# Design review: a minibinder for a bacterial MoaD/ThiS family protein

Target, a bacterial MoaD/ThiS family protein: MMRLTIKLFGPQAAAAACDTVEVELDDDKATCRDLRLALAQACPAVAQTLDASRFAVNCELVDEDHPVEARDEIALIGMVSGG

Starting binder, 66 residues: PDEAIDFLLDNLENNPFTVSEGRFYARVFRKRRRRVLRERGTEEERRFFRAARRRLERILRAIAAQ

Predicted starting complex, target first:
Amino acid sequence: MMRLTIKLFGPQAAAAACDTVEVELDDDKATCRDLRLALAQACPAVAQTLDASRFAVNCELVDEDHPVEARDEIALIGMVSGG
Amino acid sequence: PDEAIDFLLDNLENNPFTVSEGRFYARVFRKRRRRVLRERGTEEERRFFRAARRRLERILRAIAAQ
Repeated sequence: MMRLTIKLFGPQAAAAACDTVEVELDDDKATCRDLRLALAQACPAVAQTLDASRFAVNCELVDEDHPVEARDEIALIGMVSGG
Repeated sequence: PDEAIDFLLDNLENNPFTVSEGRFYARVFRKRRRRVLRERGTEEERRFFRAARRRLERILRAIAAQ
């Protein structure tokens, strides 16, 4: 089991009432796709905006196949529609 | 144009962010610029990123002024 800390910003952090979410994933071959699914379960408050959000891993915008590791700095970058 | 940069800047501009959050987005911007220009350093891409950096700077100034 690998524990990841996901940074939240702006409206997503407000919706979750926290700046970070802890997520646990199976071992060393996890990707951002796996992370997205686990984050939706761990933090329902952001689940509805996750499909429109992207991950930054070590400050780099990445795709769904990008691997994630326990030492990574991971952030959720969301889009909020204007309104 | 780089749609990931447009996404990043639209998100930053259209939400109430702190100075610290803006600095994080600036790190993401700079890293993306470095990667793209290393891989596809055309004049069109350089022009795009010059304009995008000016937009980022305007947004960060607005955040700092609130």

All structures and outcomes here came from computational prediction, and none was confirmed by experiment.

## Step 1: E3K/F24N

E3K/F24N underperformed the starting design in silico. Binder Glu3 had formed a salt bridge with target Arg54, whereas lysine made no stable contact. Phe24, on the binder's second helix, had covered target Phe9, Cys59, Ala75 and Ile77; the small, polar asparagine reached only Phe9. Either loss could explain the decline.

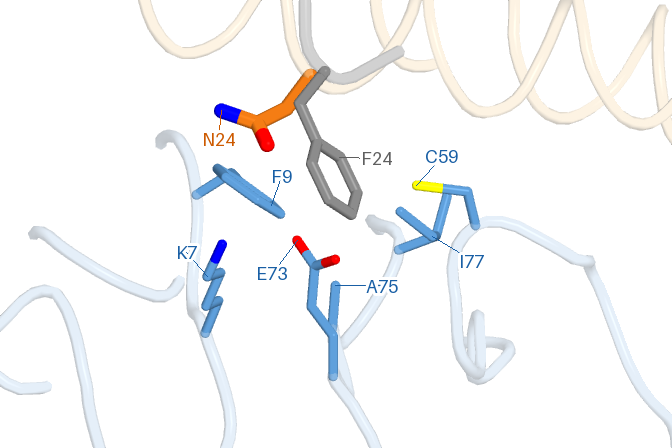
F24N near target Phe9, Cys59, Ala75 and Ile77, with the old side chain gray, the new one orange and target residues blue. Each close-up shows one of several predicted models, with close polar atoms joined by dashes; some don't hold up in repeat predictions, and the text doesn't count them.

## Step 2: F24M/K31L

F24M/K31L was expected to hurt. Methionine retained target Phe9 and Ile77 but missed Cys59 and Ala75. Leucine lay against target Cys59 and Glu60 as Lys31 had, but lacked the amine to hydrogen-bond with the Asn58 backbone. Binder Arg27 also lost its salt bridge to target Glu73.

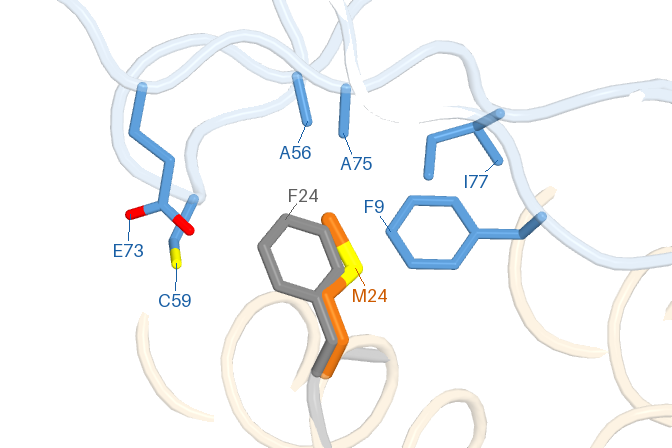
F24M with target Phe9, Cys59, Ala75 and Ile77.

## Step 3: E21A/F24L

E21A/F24L was predicted to be damaging. Alanine gave up the hydrogen bond from binder Glu21 to the target Gly10 backbone, and Leu24 touched only target Phe9. Hydrophobicity alone seemed insufficient to replace the broad ring at position 24, though the mutations were not separated.

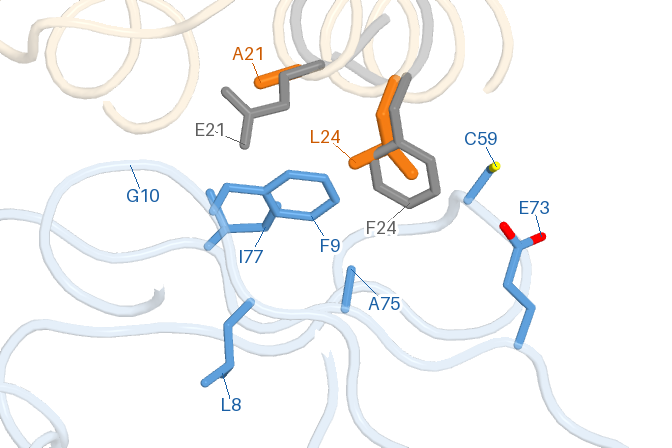
F24L and E21A around target Phe9, Gly10 and Ile77.

## Step 4: L8V/Y25F/R27F

L8V/Y25F/R27F underperformed by a wide margin in silico, and no reliable binding mode emerged. Binder Leu8 had grazed target Ile77, Tyr25 had rested on Phe9 and Ile77, and Arg27 had paired with Glu73. Losing that charge pair or the tyrosine hydroxyl may have contributed.

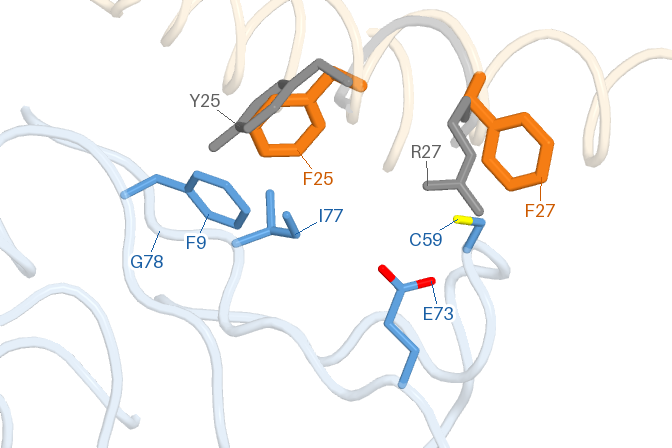
Y25F and R27F overlaid on the earlier pose, near target Phe9, Glu73 and Ile77.

## Step 5: E21Y

E21Y alone was expected to hurt. Tyrosine still met target Phe9, but the hydrogen bond to the Gly10 backbone disappeared, as did contact between binder Asn11 and target Met79. This loop edge appeared to favor a compact hydrogen-bond acceptor over a bulky ring.

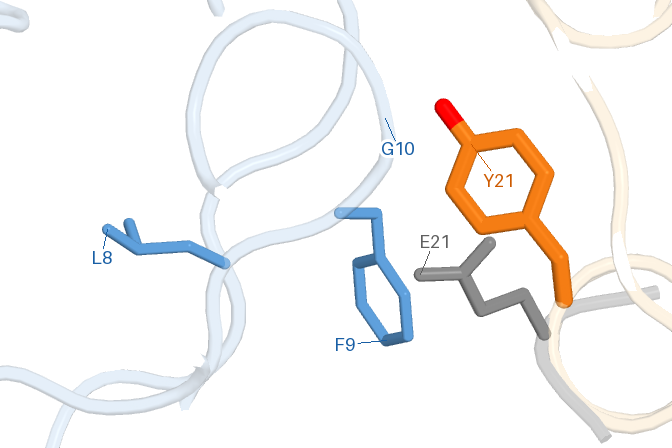
E21Y beside target Leu8, Phe9 and Gly10.

## Step 6: N11R/F17H/R30E

N11R/F17H/R30E outperformed the start in silico and became the current lead. Arg11, on the binder's first helix, kept asparagine's contacts with target Gly78 and Met79, added Ile77 and hydrogen-bonded to the Ala52 backbone. In the binder loop, His17 only brushed target Phe9 and Gly10, where phenylalanine had sat firmly. Position 30 had no lasting target contact before or after. The gain could not be assigned to one mutation.

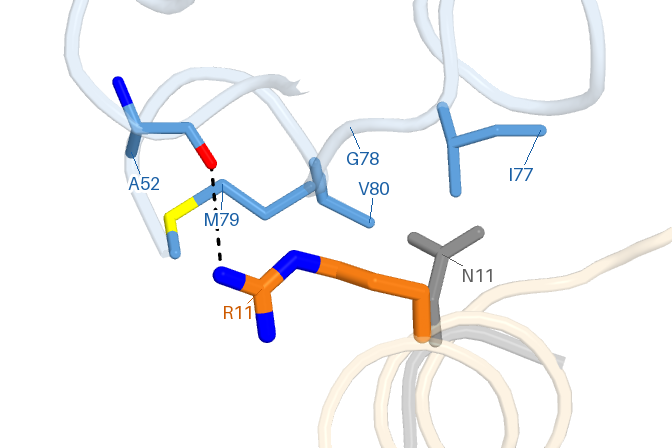
N11R with target Ala52, Ile77, Gly78 and Met79.

## Step 7: E21K/R27M

E21K/R27M was predicted to be severely damaging, leaving the binder without a dependable placement. Lysine could not accept a hydrogen bond from the target Gly10 backbone, nor could methionine form a salt bridge with target Glu73. Removing both polar anchors plausibly unsettled the second helix.

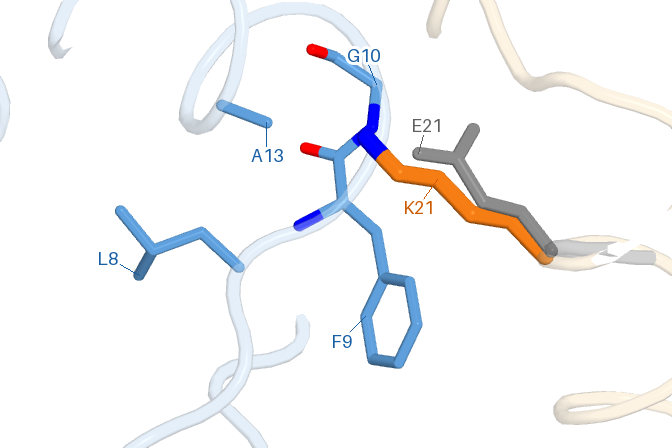
E21K superimposed on the earlier pose, near target Phe9 and Gly10.

## Step 8: R11N

The reversion R11N was predicted to be tolerated, and the current lead kept Arg11. Asparagine retained only target Gly78, while binder Phe7 picked up Gly78 and binder Leu8 settled against Ile77. Arginine's extra contacts thus looked dispensable, suggesting that step 6 owed more to F17H, R30E or both.

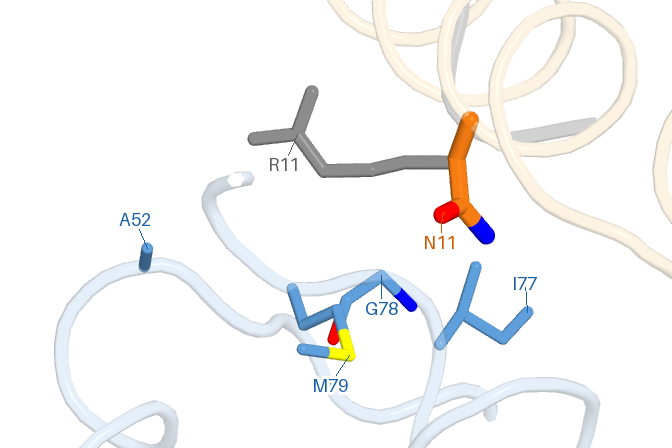
R11N near target Ala52, Gly78 and Met79.

## Step 9: A4G/F7N

A4G/F7N was expected to hurt badly. Binder Phe7 had lain across target Ser53, Arg54 and Ile77; asparagine instead touched Met79 and hydrogen-bonded to the Val80 backbone. Position 4 traded light contact with target Arg54 and Leu61 for light contact with Met79, and binder Glu21 lost its hydrogen bond. The first helix probably slipped without its aromatic anchor, and glycine may have destabilized it.

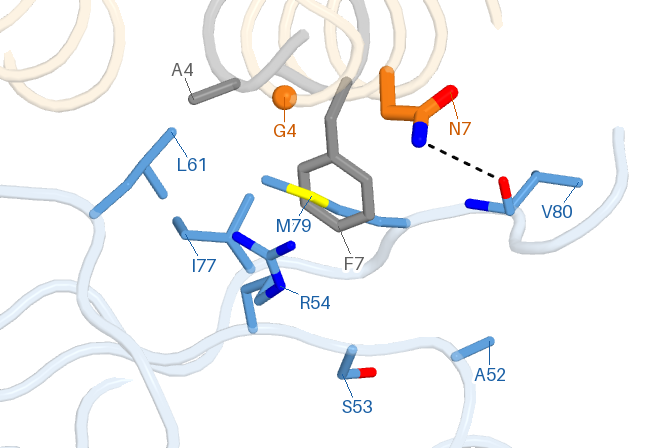
F7N and A4G among target Ser53, Arg54, Ile77, Met79 and Val80.

## Step 10: R11D

R11D was predicted to be advantageous and was carried forward. Aspartate gave up the bond to target Ala52, stayed against Gly78 and hydrogen-bonded to the Met79 backbone. Binder Phe7 gained target Gly78 and Val80, and binder Asp10 also reached Val80. A short carboxylate may have suited the exposed backbone and let the target's tail settle closer.

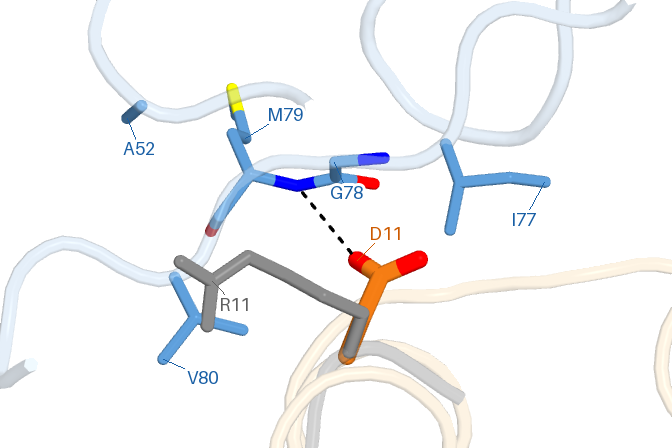
R11D with target Gly78, Met79 and Val80.

## Step 11: F7K/L8M/Y25D

F7K/L8M/Y25D heavily underperformed the current lead in silico, and the model could not place it with confidence. Charges replaced binder Phe7 and Tyr25, whose rings had both contacted target Ile77, and probably suited that nonpolar surface poorly. Leu8 had only skimmed target Leu61 and Ile77, making its replacement a less likely cause.

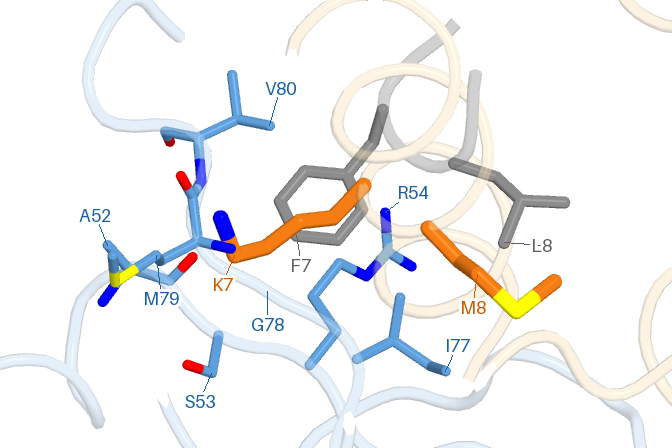
F7K and L8M laid over the earlier pose, near target Arg54, Ile77 and Val80.

## Step 12: E45V

E45V was expected to make little difference and was not kept. Neither side chain, on the binder's third helix, engaged the target. Binder Phe24 regained target Ile77, while binder Asp11 lost its bond to Met79, hinting that this bond was not essential.

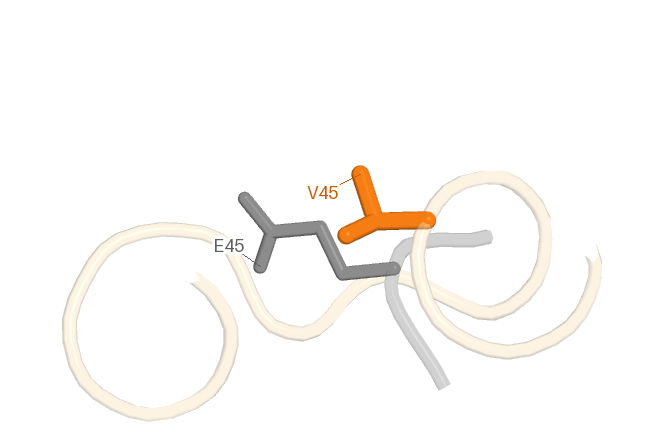
E45V, with no target residue close enough to be drawn.

## Step 13: A4H/F24Y/Y25W

A4H/F24Y/Y25W was predicted to be damaging. Binder His4 kept target Leu61 and added hydrogen bonds to Arg54 and Asp63. Tyr24 exchanged target Cys59 for a hydrogen bond to Glu73, and Trp25 spread beyond Phe9 and Ile77 onto Ala56, Ala75 and Leu76. Binder Arg27 left target Cys59, and Asp11 lost its Met79 bond. The largely richer contacts did not explain the decline.

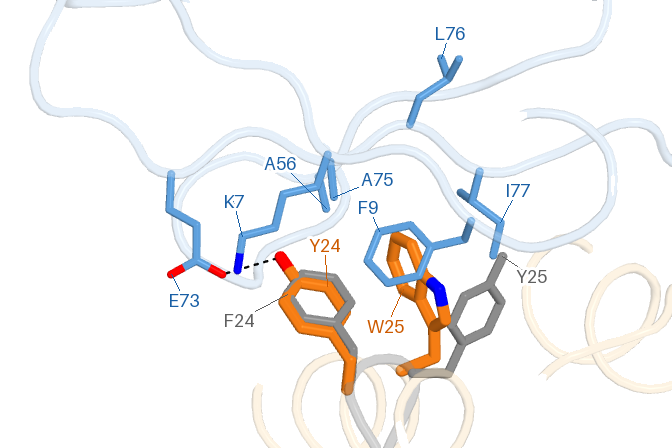
F24Y and Y25W against target Phe9, Ala56, Glu73 and Ile77.

## Step 14: H17M/F24Y

H17M/F24Y was predicted to be tolerated, leaving the current lead unchanged. Methionine touched target Gly10 as histidine had. Tyr24 preserved target Phe9, Cys59 and Ala75, reached Lys7 and hydrogen-bonded to Glu73, while binder Arg27 no longer sat near the like-charged Lys7. Keeping the ring apparently preserved the fit, with no evident net benefit from the hydroxyl.

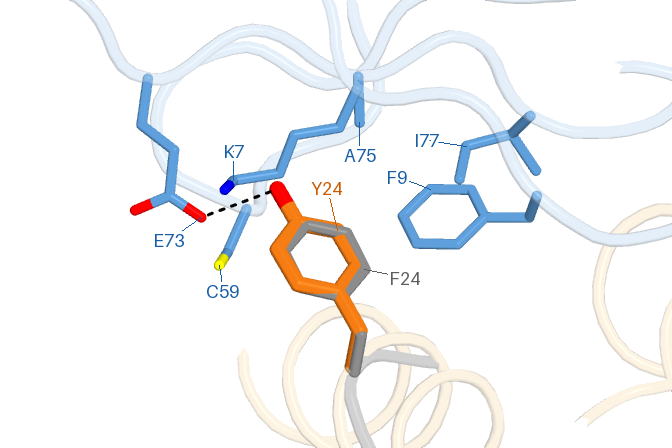
F24Y with target Lys7, Phe9, Cys59 and Glu73.

## Step 15: H17F/F24Y/Y25L

H17F/F24Y/Y25L was expected to hurt substantially. Binder Phe17 added target Phe9 to its Gly10 contact, and Tyr24 matched phenylalanine's contacts, but Leu25 held only Ile77 and lost Phe9. Binder Phe7 and Asp10 also lost target Ser53 and Val80, respectively. Given step 14, suspicion fell on Y25L or the return of Phe17.

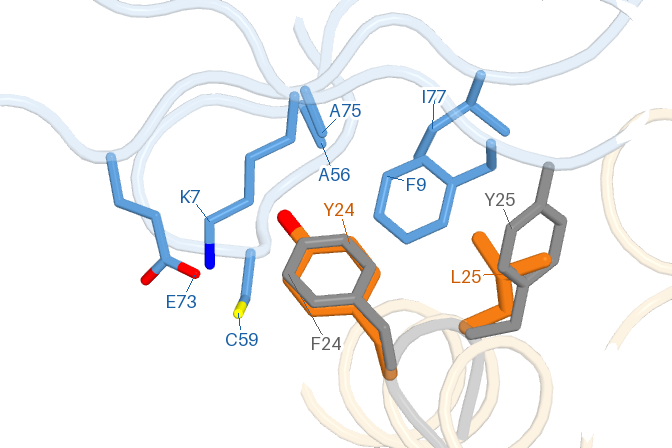
F24Y and Y25L near target Phe9, Cys59 and Ile77.

## Step 16: P16G

P16G performed about as well as the current lead in silico and was not adopted at this step. Glycine lost the contact between binder Pro16 and target Pro11, while neighboring binder His17 gained target Phe9. The two shifts may have offset each other.

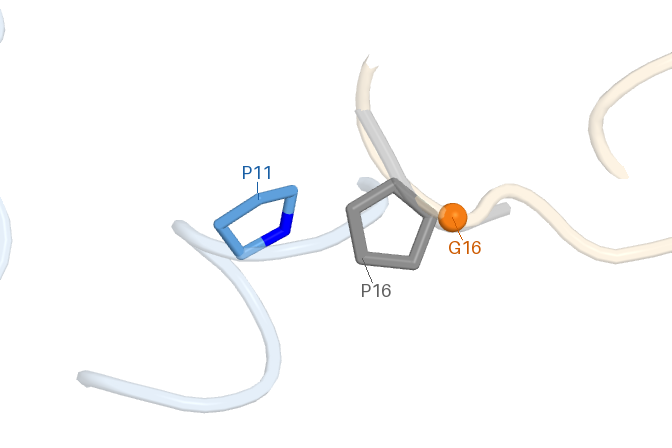
P16G beside target Pro11.

## Step 17: H17Q/K31I

H17Q/K31I underperformed in silico. Binder Gln17 only grazed target Phe9 and Gly10. Ile31 kept target Cys59 but lost Glu60 and the Asn58 backbone bond, and the salt bridge from binder Arg27 to target Glu73 vanished. The echo of step 2 suggested that lysine helped position this part of the helix.

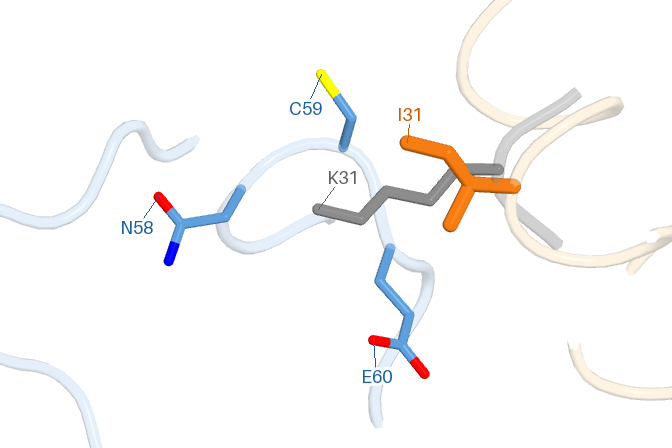
K31I with target Asn58, Cys59 and Glu60.

## Step 18: F7Y/F24M

F7Y/F24M was predicted to be strongly damaging. Binder Tyr7 hydrogen-bonded to the backbones of target Ala52, Ile77 and Met79 but left Ser53 and Val80, while Met24 lost Ala75. Binder Asp10 and Asp11 lost their Val80 contact and Met79 bond, respectively. The new hydrogen bonds apparently could not make up for poorer packing, though neither mutation was isolated.

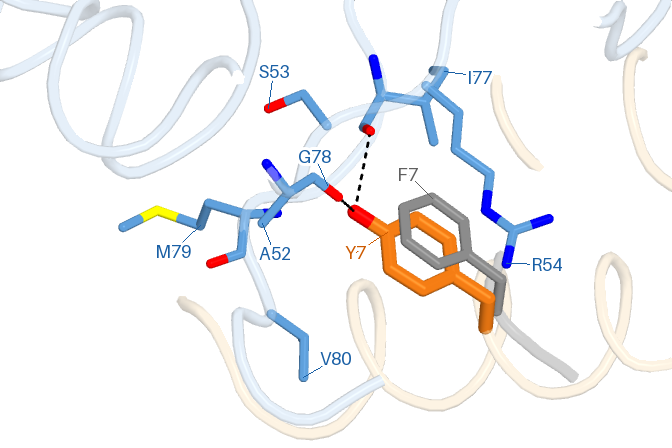
F7Y among target Ala52, Ile77, Met79 and Val80.

## Step 19: P16G/E21D

P16G/E21D was expected to help, and both mutations were kept. Binder Gly16 left target Pro11 and lightly touched Gly10. Asp21 preserved the Phe9 contact and Gly10 backbone bond with a shorter side chain. Binder His17 gained target Phe9 and Phe24 regained Ile77, although Asp10 lost Val80 and Asp11 its Met79 bond. Since P16G alone had been neutral, the gain probably came from E21D or the pairing, perhaps through a closer fit.

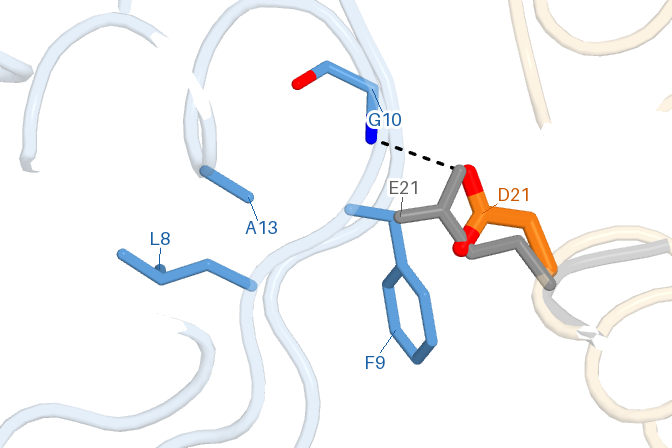
E21D with target Leu8, Phe9 and Gly10.

## The final design

The best design came from step 19 and carried N11D/P16G/F17H/E21D/R30E. It far outperformed the start in silico, with a confidently predicted interface.

Final binder: PDEAIDFLLDDLENNGHTVSDGRFYARVFEKRRRRVLRERGTEEERRFFRAARRRLERILRAIAAQ

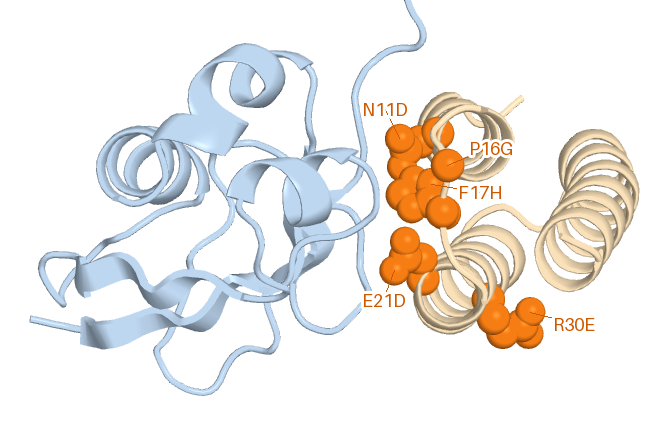
The final complex, with the target pale blue, the binder pale orange and side chains changed from the start as orange spheres.

## What the target wants

The predictions favored aromatic residues over the target's nonpolar strand surface: binder Phe7 across target Ser53, Arg54, Ile77, Gly78 and Val80, Phe24 over Phe9, Cys59, Ala75 and Ile77, and Tyr25 against Phe9 and Ile77. Tyrosine appeared tolerable at position 24. Binder Val28 extended this packing to target Cys59 and Leu61.

Around that core, they favored short acidic side chains near target loops, with binder Asp21 at the Gly10 backbone and Asp11 beside Gly78. Binder Glu3, Arg27 and Arg35 formed salt bridges with target Arg54, Glu73 and Glu60, respectively, and Lys31 bonded to the Asn58 backbone. Loop positions 16 and 17 seemed more permissive.

The predictions argued against non-aromatic residues at binder positions 7, 24 and 25, losing the carboxylate at 21, and hydrophobic replacements at 27 and 31, although most of that evidence came from combined mutations. Extra contacts from larger side chains were no reliable sign of better predicted binding.